# Fitting an antibody to ribosomal protein bL9

The target is large ribosomal subunit protein bL9 from Candidatus Uhrbacteria, possibly just one domain of it: MKVLLQRDVPHLGKAGEVKEVKEGYARNYLLPQGWAVVATPDAQHRRQQEADRRLRAQEAEKKDVQALAGKLKRLTVEIRVPSTPEGRLYGGIHRERIVQALKEKGIIIETQSIALSEPLKTVGSRQVGIHLKFGVTARLQIEVRGESQ

The starting binder is an antibody Fv, with heavy and light variable domains: VH: EVQLLESGGGVVQPGGSLRLSCAASGFTFSDSNMNWVRQAPGRGLEWVSAILSIDNKTYYADSVKGRFTISRDNSKNTLYLQMNSLRAEDTAVYYCAKDALDAGYDDSDEPEDYWGQGTLVTVSS VL: DIVMTQSPLSLPVTPGEPASISCRSSQSLDSDYDNDFVDWYLQKPGQSPQLLIYLVSNRASGVPDRFSGSGSGTDFTLKISRVEAEDVGVYYCMQMLVDSITFGQGTRLEIK

Structure prediction before any mutation:
């Protein structure tokens, strides 16, 4: 008798697995407790379709993340902030400002994805690391320009 | 009548190896989950390893992982335990035991466990 | 690792009186598993262990009805309604998990 496990069953298998067991075990222990259901072709098909759908969604998301990383790698973001004549920024540039600048370019990035341990404090060209899902990383080119007066 | 008979125990030096066997009869061995359980002299029971009937999946206690290998030969109705890199703390009586309730339970009787008489393994210099 | 803790470790009992042995699992707060896979074993002097109770409360084949098991969550109890001389030995609780089995330390039941 084939059963589809609804939970982990010690010394049998994990939730979602189909197992061949004797009818006595299924009818007296697995089925009455709700630990398993009869593994009909329809029930197995639904489980396989759900697993396939989950895998496809994950693959699609990974491709989207990789494409985003490629876009970030080719992007230069200009940030204009008040500075001294020597090019020192009064307040610095924090991760939130970088997220906002990306948003102005139509790119949505979580603040925690920006690898910036200290605020940017001077004008010039800087690269800032971005850590995305699935271990994907990119470097964002930032041009910090000072505004006098 | 159900019988489980362990063999292969003996005296071995630390770092040595032994192979235990358990001959089974009186039940459908290929349908049964099998275990090794040990008991050091004057001590309690300690589970060592299991092998499942359905997929031959194996499990090991942390104390023996990487040193012991459980296996079965369904054509000979025999369970094995290969013990390598033996230590003094492995000294024990080793029992072979059948799970009372597993995928092979056929509803003919109430669940019943079976244990062998044990075989002594002594690890000493 | 999961630890099964038995109490008491030594249990002297007068024949005809009840006995109770408790077992506590360190796997107390997990919602991933029901603790339904708790068994009780008796090892009589000079013998191999034998199953008394499986799945918390079910008596194994040939086990007298004076033995009963109960419990849920992390706390499990074996009760003997009237102890007889043949009940002497060491009692073990056992929890079966997906990838392991853990025995308690044992409770030695003796006749006073």
């Amino acid at each position: 008798m084939k059963v589809l496990l609804q939970r982990d069953v010690p010394h049998l298998g994990k939730a979602g697995e189909v197992k061949e067991v004797k009818e006595g075990y299924a009818r007296n222990y697995l089925l009455p407790q709700g630990w398993a259901v009869v593994a009909t072709p329809d029930a197995q098909h639904r489980r396989q379709q759900e697993a396939d759908r989950r895998l496809r969604a994950q693959e699609a998301e990974k491709k989207d993340v990789q494409a985003l990383a490629g876009k970030l790698k080719r992007l230069t973001v200009e940030i204009r902030v008040p500075s001294t004549p020597e090019g020192r920024l009064y307040g610095g540039i924090h991760r939130e400002r970088i997220v906002q600048a990306l948003k102005e370019k139509g790119i949505i990035i979580e603040t925690q994805s920006i690898a910036l341990s200290e605020p940017l404090k001077t004008v010039g060209s800087r690269q800032v690391g971005i850590h995305l899902k699935f271990g994907v990383t990119a470097r964002l080119q930032i041009e910090v320009r000072g505004e006098s007066q | 009548e159900v019988q489980l008979l362990e063999s292969g125990g003996g005296v071995v030096q630390p770092g040595g190896s032994l192979r235990l066997s358990c001959a089974a009869s009186g039940f459908t061995f290929s349908d049964s989950n099998m275990n090794w359980v040990r008991q050091a002299p004057g001590r309690g029971l300690e589970w060592v390893s299991a092998i499942l009937s359905i997929d031959n999946k194996t499990y090991y206690a942390d104390s023996v992982k990487g040193r012991f290998t459980i296996s079965r030969d369904n054509s000979k109705n025999t369970l094995y335990l290969q013990m390598n890199s033996l230590r003094a703390e492995d000294t024990a009586v080793y029992y072979c035991a059948k799970d009372a309730l597993d995928a092979g339970y056929d509803d003919s009787d109430e669940p019943e466990d079976y244990w062998g008489q044990g075989t002594l393994v002594t690890v000493s210099s | 690792d999961i630890v099964m803790t038995q109490s008491p470790l030594s249990l002297p009992v007068t024949p005809g009186e009840p006995a109770s042995i408790s077992c506590r699992s360190s796997q107390s707060l997990d919602s991933d598993y029901d603790n339904d896979f708790v068994d009780w074993y008796l090892q009589k002097p000079g013998q191999s262990p034998q199953l008394l109770i499986y799945l918390v409360s079910n008596r194994a084949s040939g086990v007298p009805d004076r033995f009963s098991g109960s419990g849920s969550g992390t706390d499990f109890t074996l009760k003997i309604s009237r102890v007889e001389a043949e009940d002497v030995g060491v009692y073990y609780c056992m929890q079966m998990l997906v990838d392991s089995i853990t025995f308690g330390q044992g409770t030695r039941l003796e006749i006073k």

The site combines a loop region around Arg7, Pro10 and His11, a strand and loop from Lys19 to Lys22, a helix carrying Gly24, Tyr25 and Tyr29, and nearby Trp35. Antibody residues are always marked heavy or light and numbered sequentially along each chain; unmarked residues belong to the target.

Every structure and binding effect here comes from computation, with nothing measured. Each step makes replacements in the parent sequence, meaning the best design so far.

## Heavy CDR3 and its light-chain partners

Heavy Tyr105 lies against Gly24, Tyr25 and Tyr29, while light Leu55 rests on Tyr29 and Trp35. Is a variant with heavy Tyr105Leu and light Leu55Tyr predicted to bind less or more avidly? More avidly, and it becomes the parent sequence. Heavy Leu105 still meets both tyrosines and makes backbone hydrogen bonds with Gly24 as well as Tyr25. Light Tyr55 keeps its aromatic partners, which a ring may cover better, though either replacement could explain the gain.

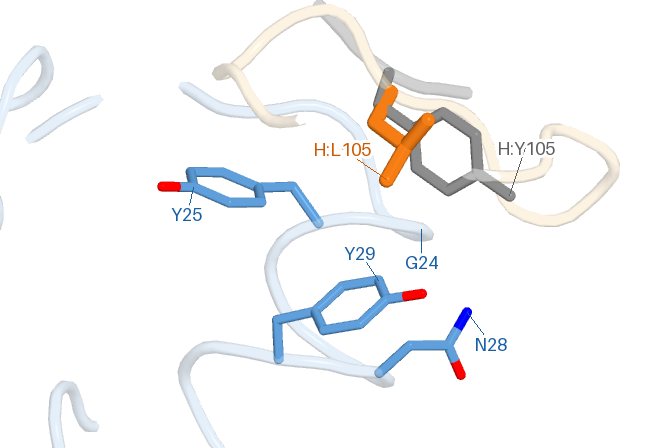
Heavy Tyr105Leu beside Gly24, Tyr25, Asn28 and Tyr29, with the old side chain gray, the new one orange and target residues blue. Each close-up shows one of several predicted models, with close polar atoms joined by dashes; only those that persist from model to model count as bonds in the text.

Light Tyr55 sits on Tyr29 and Trp35, and light Met96 on Pro10 and His11. What do light Tyr55Leu and Met96Leu do to the predicted strength of the complex? They weaken it greatly, leaving no reliable binding position. The starting design managed with light Leu55, so a poor fit of branched leucine in place of flexible methionine is plausible, but unproven.

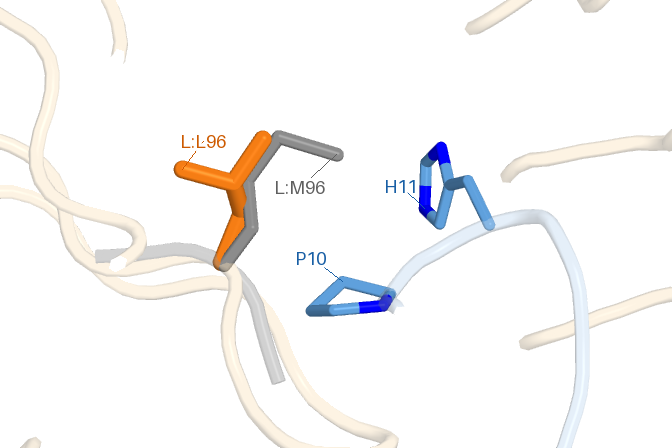
Light Met96Leu near Pro10 and His11, with the variant laid onto the parent's pose.

Heavy Asp107 hydrogen-bonds to the Gly24 backbone, close to the like-charged Glu23, and light Asp34 makes a backbone hydrogen bond with Arg7. Are heavy Asp107Phe and light Asp34Asn worse for predicted binding? Yes, far worse, and no dependable pose emerges. Phenylalanine removes a possible repulsion, but its bulky side chain cannot hydrogen-bond. Losing a negative charge near Arg7 may also hurt.

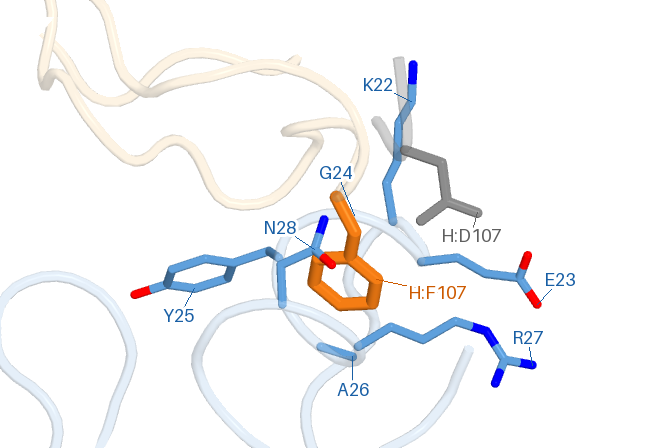
Heavy Asp107Phe beside the stretch from Lys22 to Asn28, with the variant laid onto the parent's pose.

Heavy Asp31 forms a salt bridge with Lys22, and heavy Leu105 holds on to Gly24, Tyr25 and Tyr29. Would heavy Asp31Tyr with heavy Leu105Gln make a stronger or a weaker candidate? Weaker, the prediction suggests. The antibody docks differently, with heavy Tyr31 finding no lasting partner and heavy Gln105 just grazing Arg126. Giving up a charge pair and a hydrophobic contact together probably makes the original site less attractive.

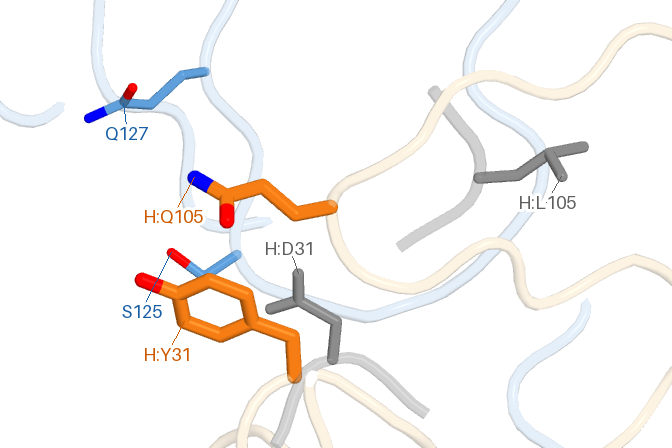
Heavy Leu105Gln and Asp31Tyr with Ser125 and Gln127, the old binder laid onto the new pose.

## Around His11 and Arg7

Heavy Asp99 hydrogen-bonds to His11, and light Tyr54, a framework residue, leans on Tyr29. With heavy Asp99Glu and light Tyr54Phe, is modelled binding tightened or loosened? Tightened, by the look of it, and both join the parent sequence. Heavy Glu99 keeps the hydrogen bond and also presses against His11, presumably through its extra length. Light Phe54 stays on Tyr29, and neighboring light Tyr55 gains a hydrogen bond to Tyr25, although light Val98 loses Lys14. Neither replacement can take sole credit.

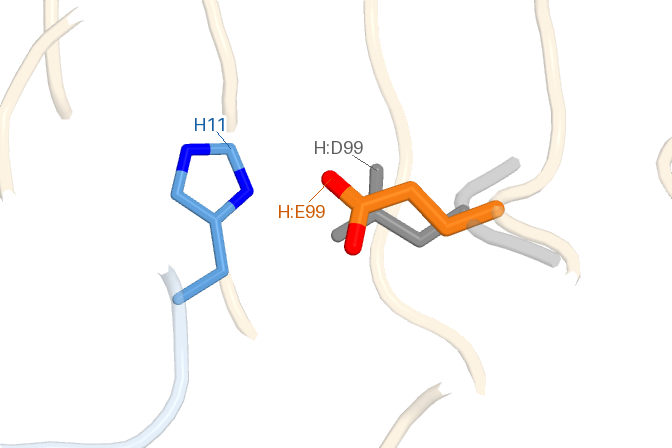
Heavy Asp99Glu next to His11.

Heavy Leu52 touches His11, while heavy Ala103 nestles against Val21 and pairs its backbone with that of Lys22. How does a variant with heavy Leu52Tyr and Ala103Tyr fare in the prediction? Far worse, with no trustworthy placement on the target. Both replacements add bulk, and crowding seems especially likely where a small alanine lets the two backbones meet.

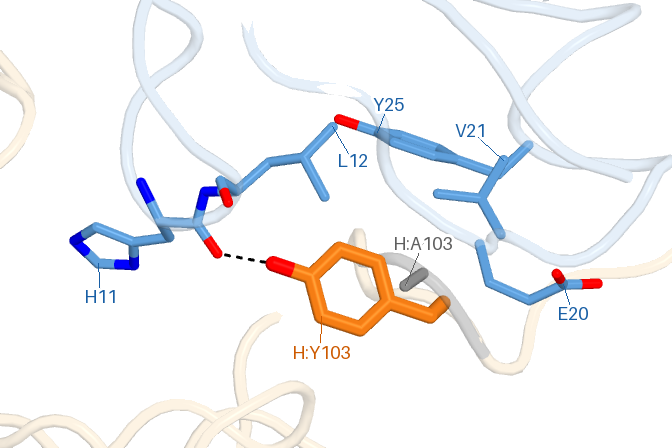
Heavy Ala103Tyr among His11, Leu12, Glu20, Val21 and Tyr25.

Heavy Ala50 only brushes His11, and light Asp34 now only brushes Arg7. Are heavy Ala50Tyr and light Asp34Trp expected to make the antibody bind less or more avidly? Much less avidly, and the complex has no well-defined arrangement. A faint contact need not mean spare room: these large rings may displace their neighbors, and tryptophan also removes a charge that complements Arg7.

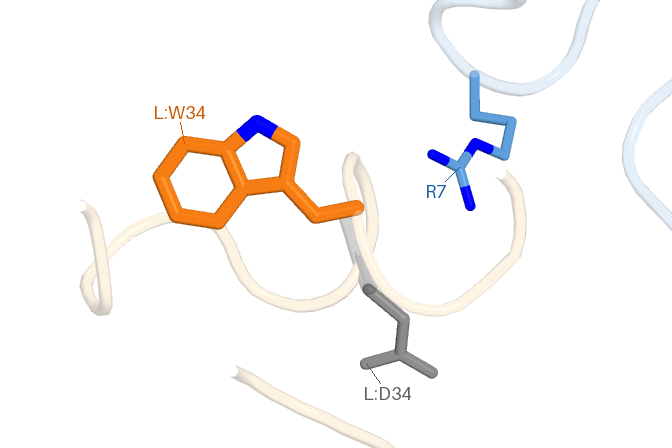
Light Asp34Trp near Arg7, with the variant laid onto the parent's pose.

Heavy Glu99 grips His11, while light Asp36 forms a salt bridge with Arg7 and touches Trp35. What do heavy Glu99Arg and light Asp36Thr do to the computed strength of the complex? They weaken it sharply. The antibody shifts to another pose, where heavy Arg99 pairs with Glu86 but sits near the positive Arg88, and light Thr36 has no consistent contact. The new salt bridge apparently cannot make up for what the two acids provided.

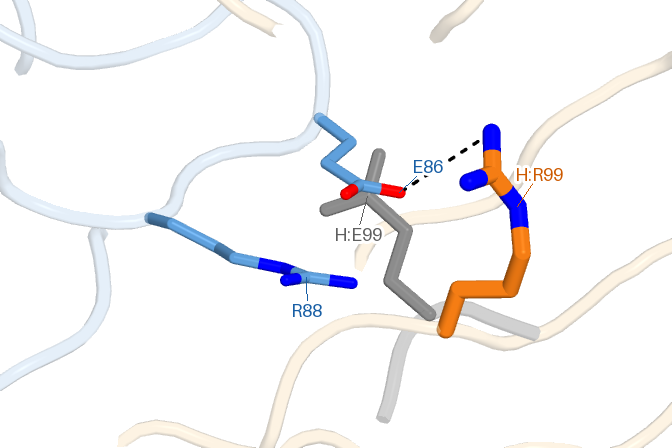
Heavy Glu99Arg with Glu86 and Arg88, the old binder laid onto the new pose.

## Along the helix from Glu23 to Tyr29

Heavy Asp107 lies against Glu23 and bonds to the Gly24 backbone; light Tyr55 bonds to Tyr25 and covers Tyr29 and Trp35. Is the variant with heavy Asp107His and light Tyr55Val predicted to be worse at binding? Yes, much worse, without a convincing pose. Valine has neither the reach nor the hydroxyl of tyrosine, and histidine may not reproduce the aspartate's hydrogen bond. Once again, removing the charge beside Glu23 brings no evident reward.

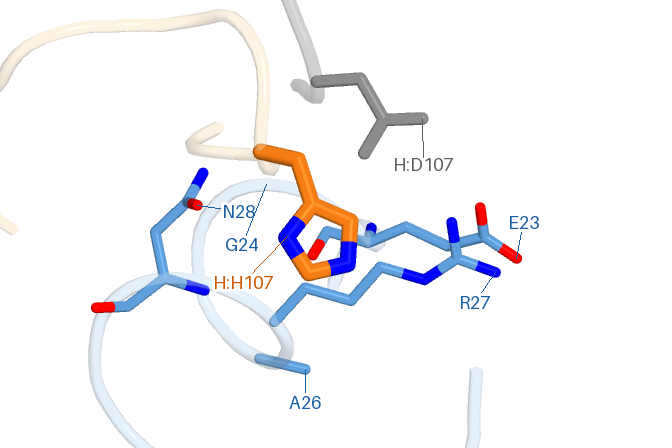
Heavy Asp107His near Glu23, Gly24, Ala26, Arg27 and Asn28, with the variant laid onto the parent's pose.

Heavy Leu105 spans Tyr25 and Tyr29, and light Tyr33 rests against Arg7. Would heavy Leu105Ile with light Tyr33Phe be a stronger or a weaker candidate? Weaker, as modelled. Heavy Ile105 keeps Tyr25 but loses Tyr29 and the backbone bond to Gly24, while light Phe33 has no stable hold on the target. Isoleucine branches closer to the backbone than leucine, which may shorten its useful reach.

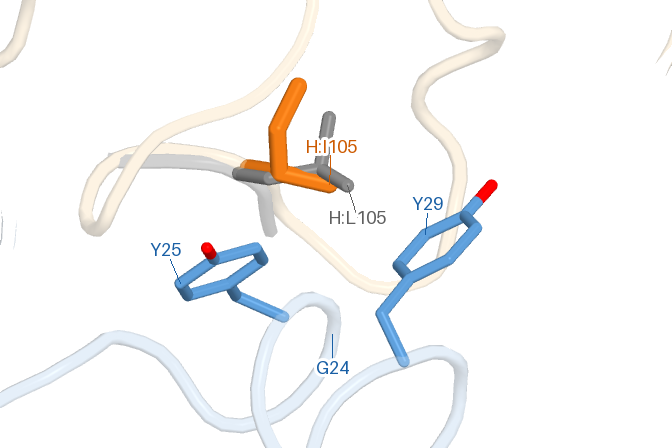
Heavy Leu105Ile beside Gly24, Tyr25 and Tyr29.

Heavy Leu105 and light Tyr55 both contact Tyr25 and Tyr29, the latter also meeting Trp35. With heavy Leu105Ile and light Tyr55Met, is predicted binding tightened or loosened? Loosened, it appears. Heavy Ile105 keeps its backbone bonds this time but again misses Tyr29, supporting the idea of a shape mismatch. Light Met55 reaches Tyr29 and Trp35 yet drops the hydrogen bond to Tyr25, so both replacements may cost something.

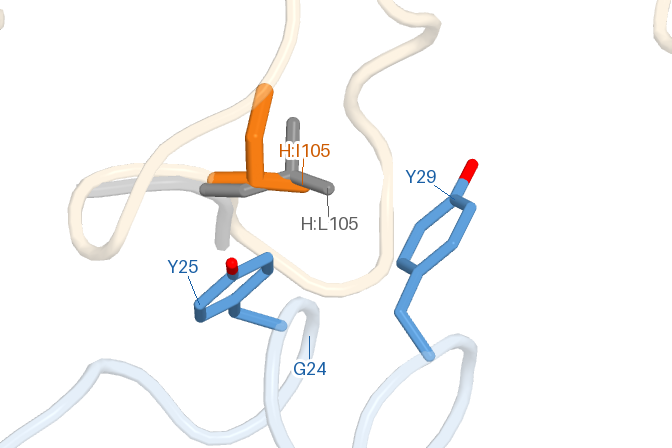
Heavy Leu105Ile, from the variant that also has light Tyr55Met, near Gly24, Tyr25 and Tyr29.

Heavy Leu105 still sits on Tyr25 and Tyr29, and light Asp34 scarcely reaches Arg7. How is a variant with heavy Leu105Tyr and light Asp34Glu expected to fare? Better, and it becomes the parent sequence. The restored heavy Tyr105 covers Gly24, Tyr25 and Tyr29, and light Glu34 makes a backbone hydrogen bond with Arg7, though heavy Leu101 lets go of Tyr25. Since tyrosine works well here, the opening step's gain may have come from light Tyr55, although no variant isolates it.

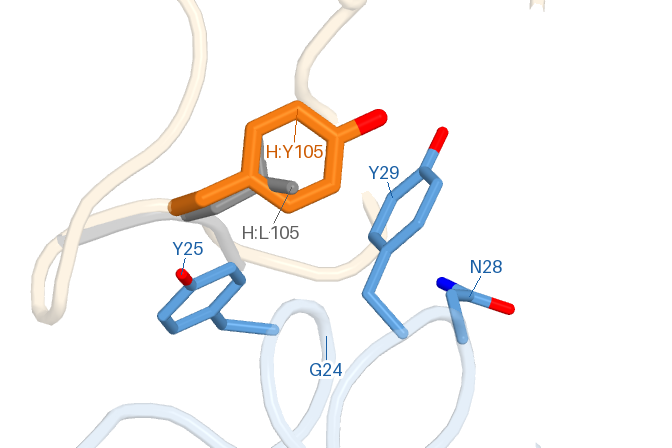
Heavy Leu105Tyr beside Gly24, Tyr25, Asn28 and Tyr29.

## From Pro10 across to Trp35

Light Phe54 rests on Tyr29, and light Val98 touches Asp8 and Lys14. Do light Phe54Gln and Val98Phe give less or more avid binding in the prediction? Far less avid, and no credible pose is found. Glutamine gives up the ring contact with Tyr29, while phenylalanine may be too large for the space between those charged residues.

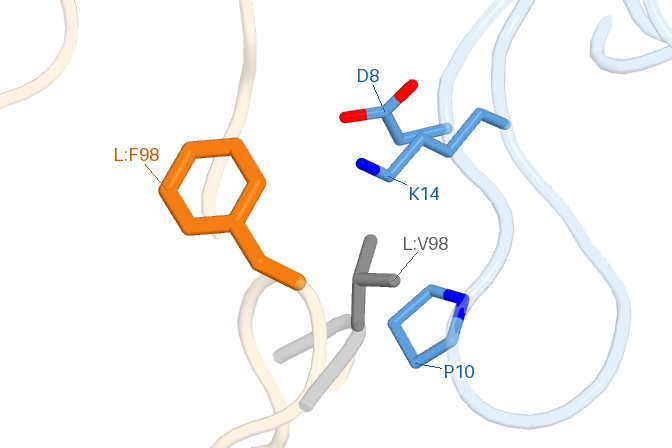
Light Val98Phe near Asp8, Pro10 and Lys14, with the variant laid onto the parent's pose.

Light Tyr55 engages Tyr25, Tyr29 and Trp35, whereas light Leu97 just skims Pro10 and His11. What do light Tyr55Leu and Leu97Ala do to the modelled strength of the complex? They weaken it. Light Leu55 retains Tyr29 and Trp35 but cannot hydrogen-bond to Tyr25, and light Phe37 loses Arg7. Light Ala97 stays as marginal as its predecessor, so the missing tyrosine looks the likelier cause, though the alanine could alter its loop's shape.

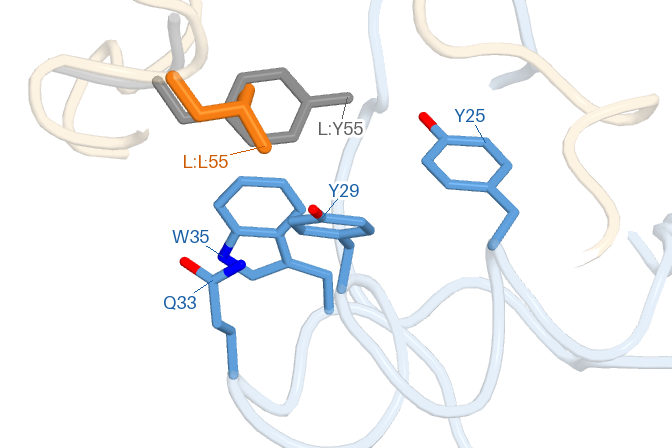
Light Tyr55Leu among Tyr25, Tyr29, Gln33 and Trp35.

Heavy Asn33 hydrogen-bonds to the His11 backbone, and heavy Asp102 has only a glancing contact with Tyr25. Are heavy Asn33Gln and Asp102Met worse for computed binding? Yes, far worse, with the antibody's position left uncertain. Glutamine offers the same amide on a longer arm, which may misplace the bond. The aspartate's faint contact says little about its part in the result.

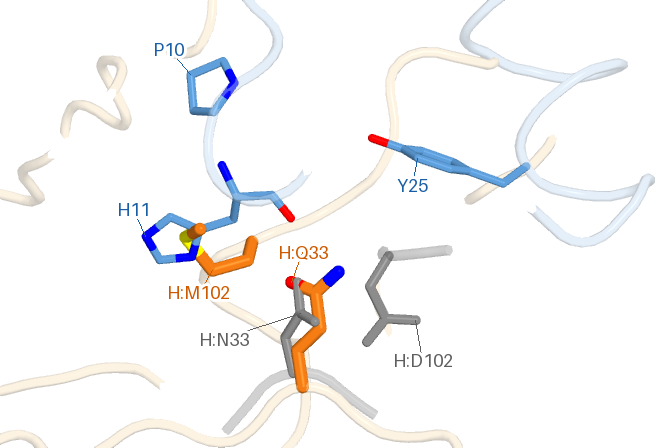
Heavy Asp102Met and Asn33Gln near Pro10, His11 and Tyr25, with the variant laid onto the parent's pose.

Light Asp36 pairs with Arg7 and touches Trp35, while light Met96 lies against Pro10 and His11. Would light Asp36Trp with light Met96Ile be a stronger or a weaker candidate? Much weaker, by prediction. Light Trp36 still meets Trp35 and light Ile96 keeps both partners, but the salt bridge disappears, along with light Glu34's bond to Arg7. Losing that polar hold on the arginine is the likeliest explanation.

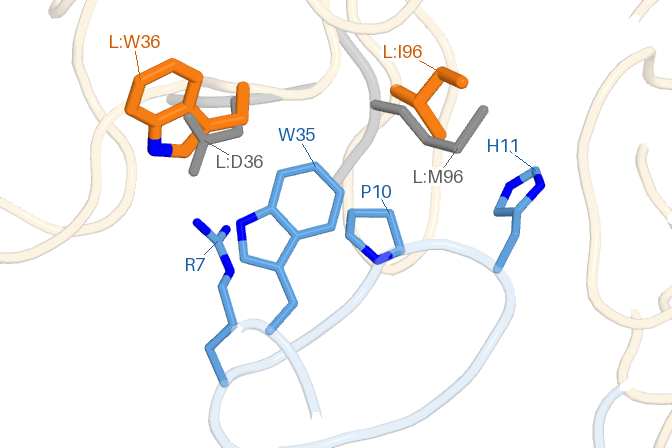
Light Met96Ile and Asp36Trp with Arg7, Pro10, His11 and Trp35.

## The interface as a whole

The best design overall carries heavy Asp99Glu and light Asp34Glu, Tyr54Phe and Leu55Tyr: VH: EVQLLESGGGVVQPGGSLRLSCAASGFTFSDSNMNWVRQAPGRGLEWVSAILSIDNKTYYADSVKGRFTISRDNSKNTLYLQMNSLRAEDTAVYYCAKEALDAGYDDSDEPEDYWGQGTLVTVSS VL: DIVMTQSPLSLPVTPGEPASISCRSSQSLDSDYENDFVDWYLQKPGQSPQLLIFYVSNRASGVPDRFSGSGSGTDFTLKISRVEAEDVGVYYCMQMLVDSITFGQGTRLEIK

It is predicted to bind far better than the starting antibody, although its modelled interface is only moderately certain.

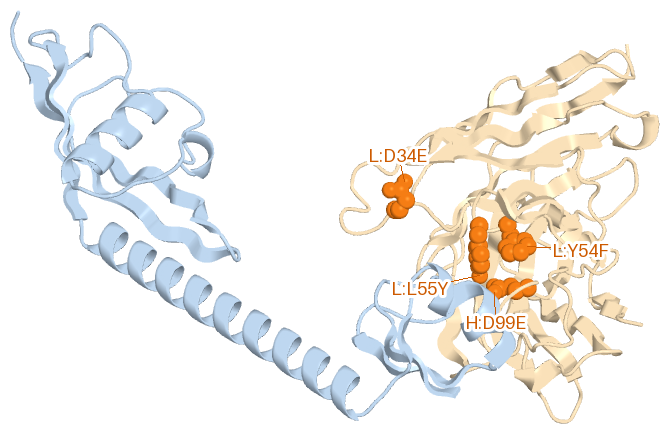
The whole final complex, with the target pale blue, the binder pale orange and side chains that differ from the start as orange spheres.

Since replacements come in pairs, the preferences at individual positions remain inferences. Against Tyr25, Tyr29 and Trp35, the predictions favor an aromatic surface: a ring at light 54, tyrosine with its hydroxyl at light 55, and tyrosine or leucine at heavy 105 in preference to isoleucine or glutamine. Around Pro10 and His11, they favor glutamate at heavy 99 and the original heavy Asn33, heavy Leu52 and light Met96.

They also favor keeping acids at light 34 and 36 near Arg7, at heavy 31 opposite Lys22, and at heavy 107, where the bond to Gly24 may outweigh the nearness of Glu23. The changes to avoid are those that give up a salt bridge, reverse the charge beside His11, or put large rings in place of the compact side chains at heavy 50, heavy 103 and light 98.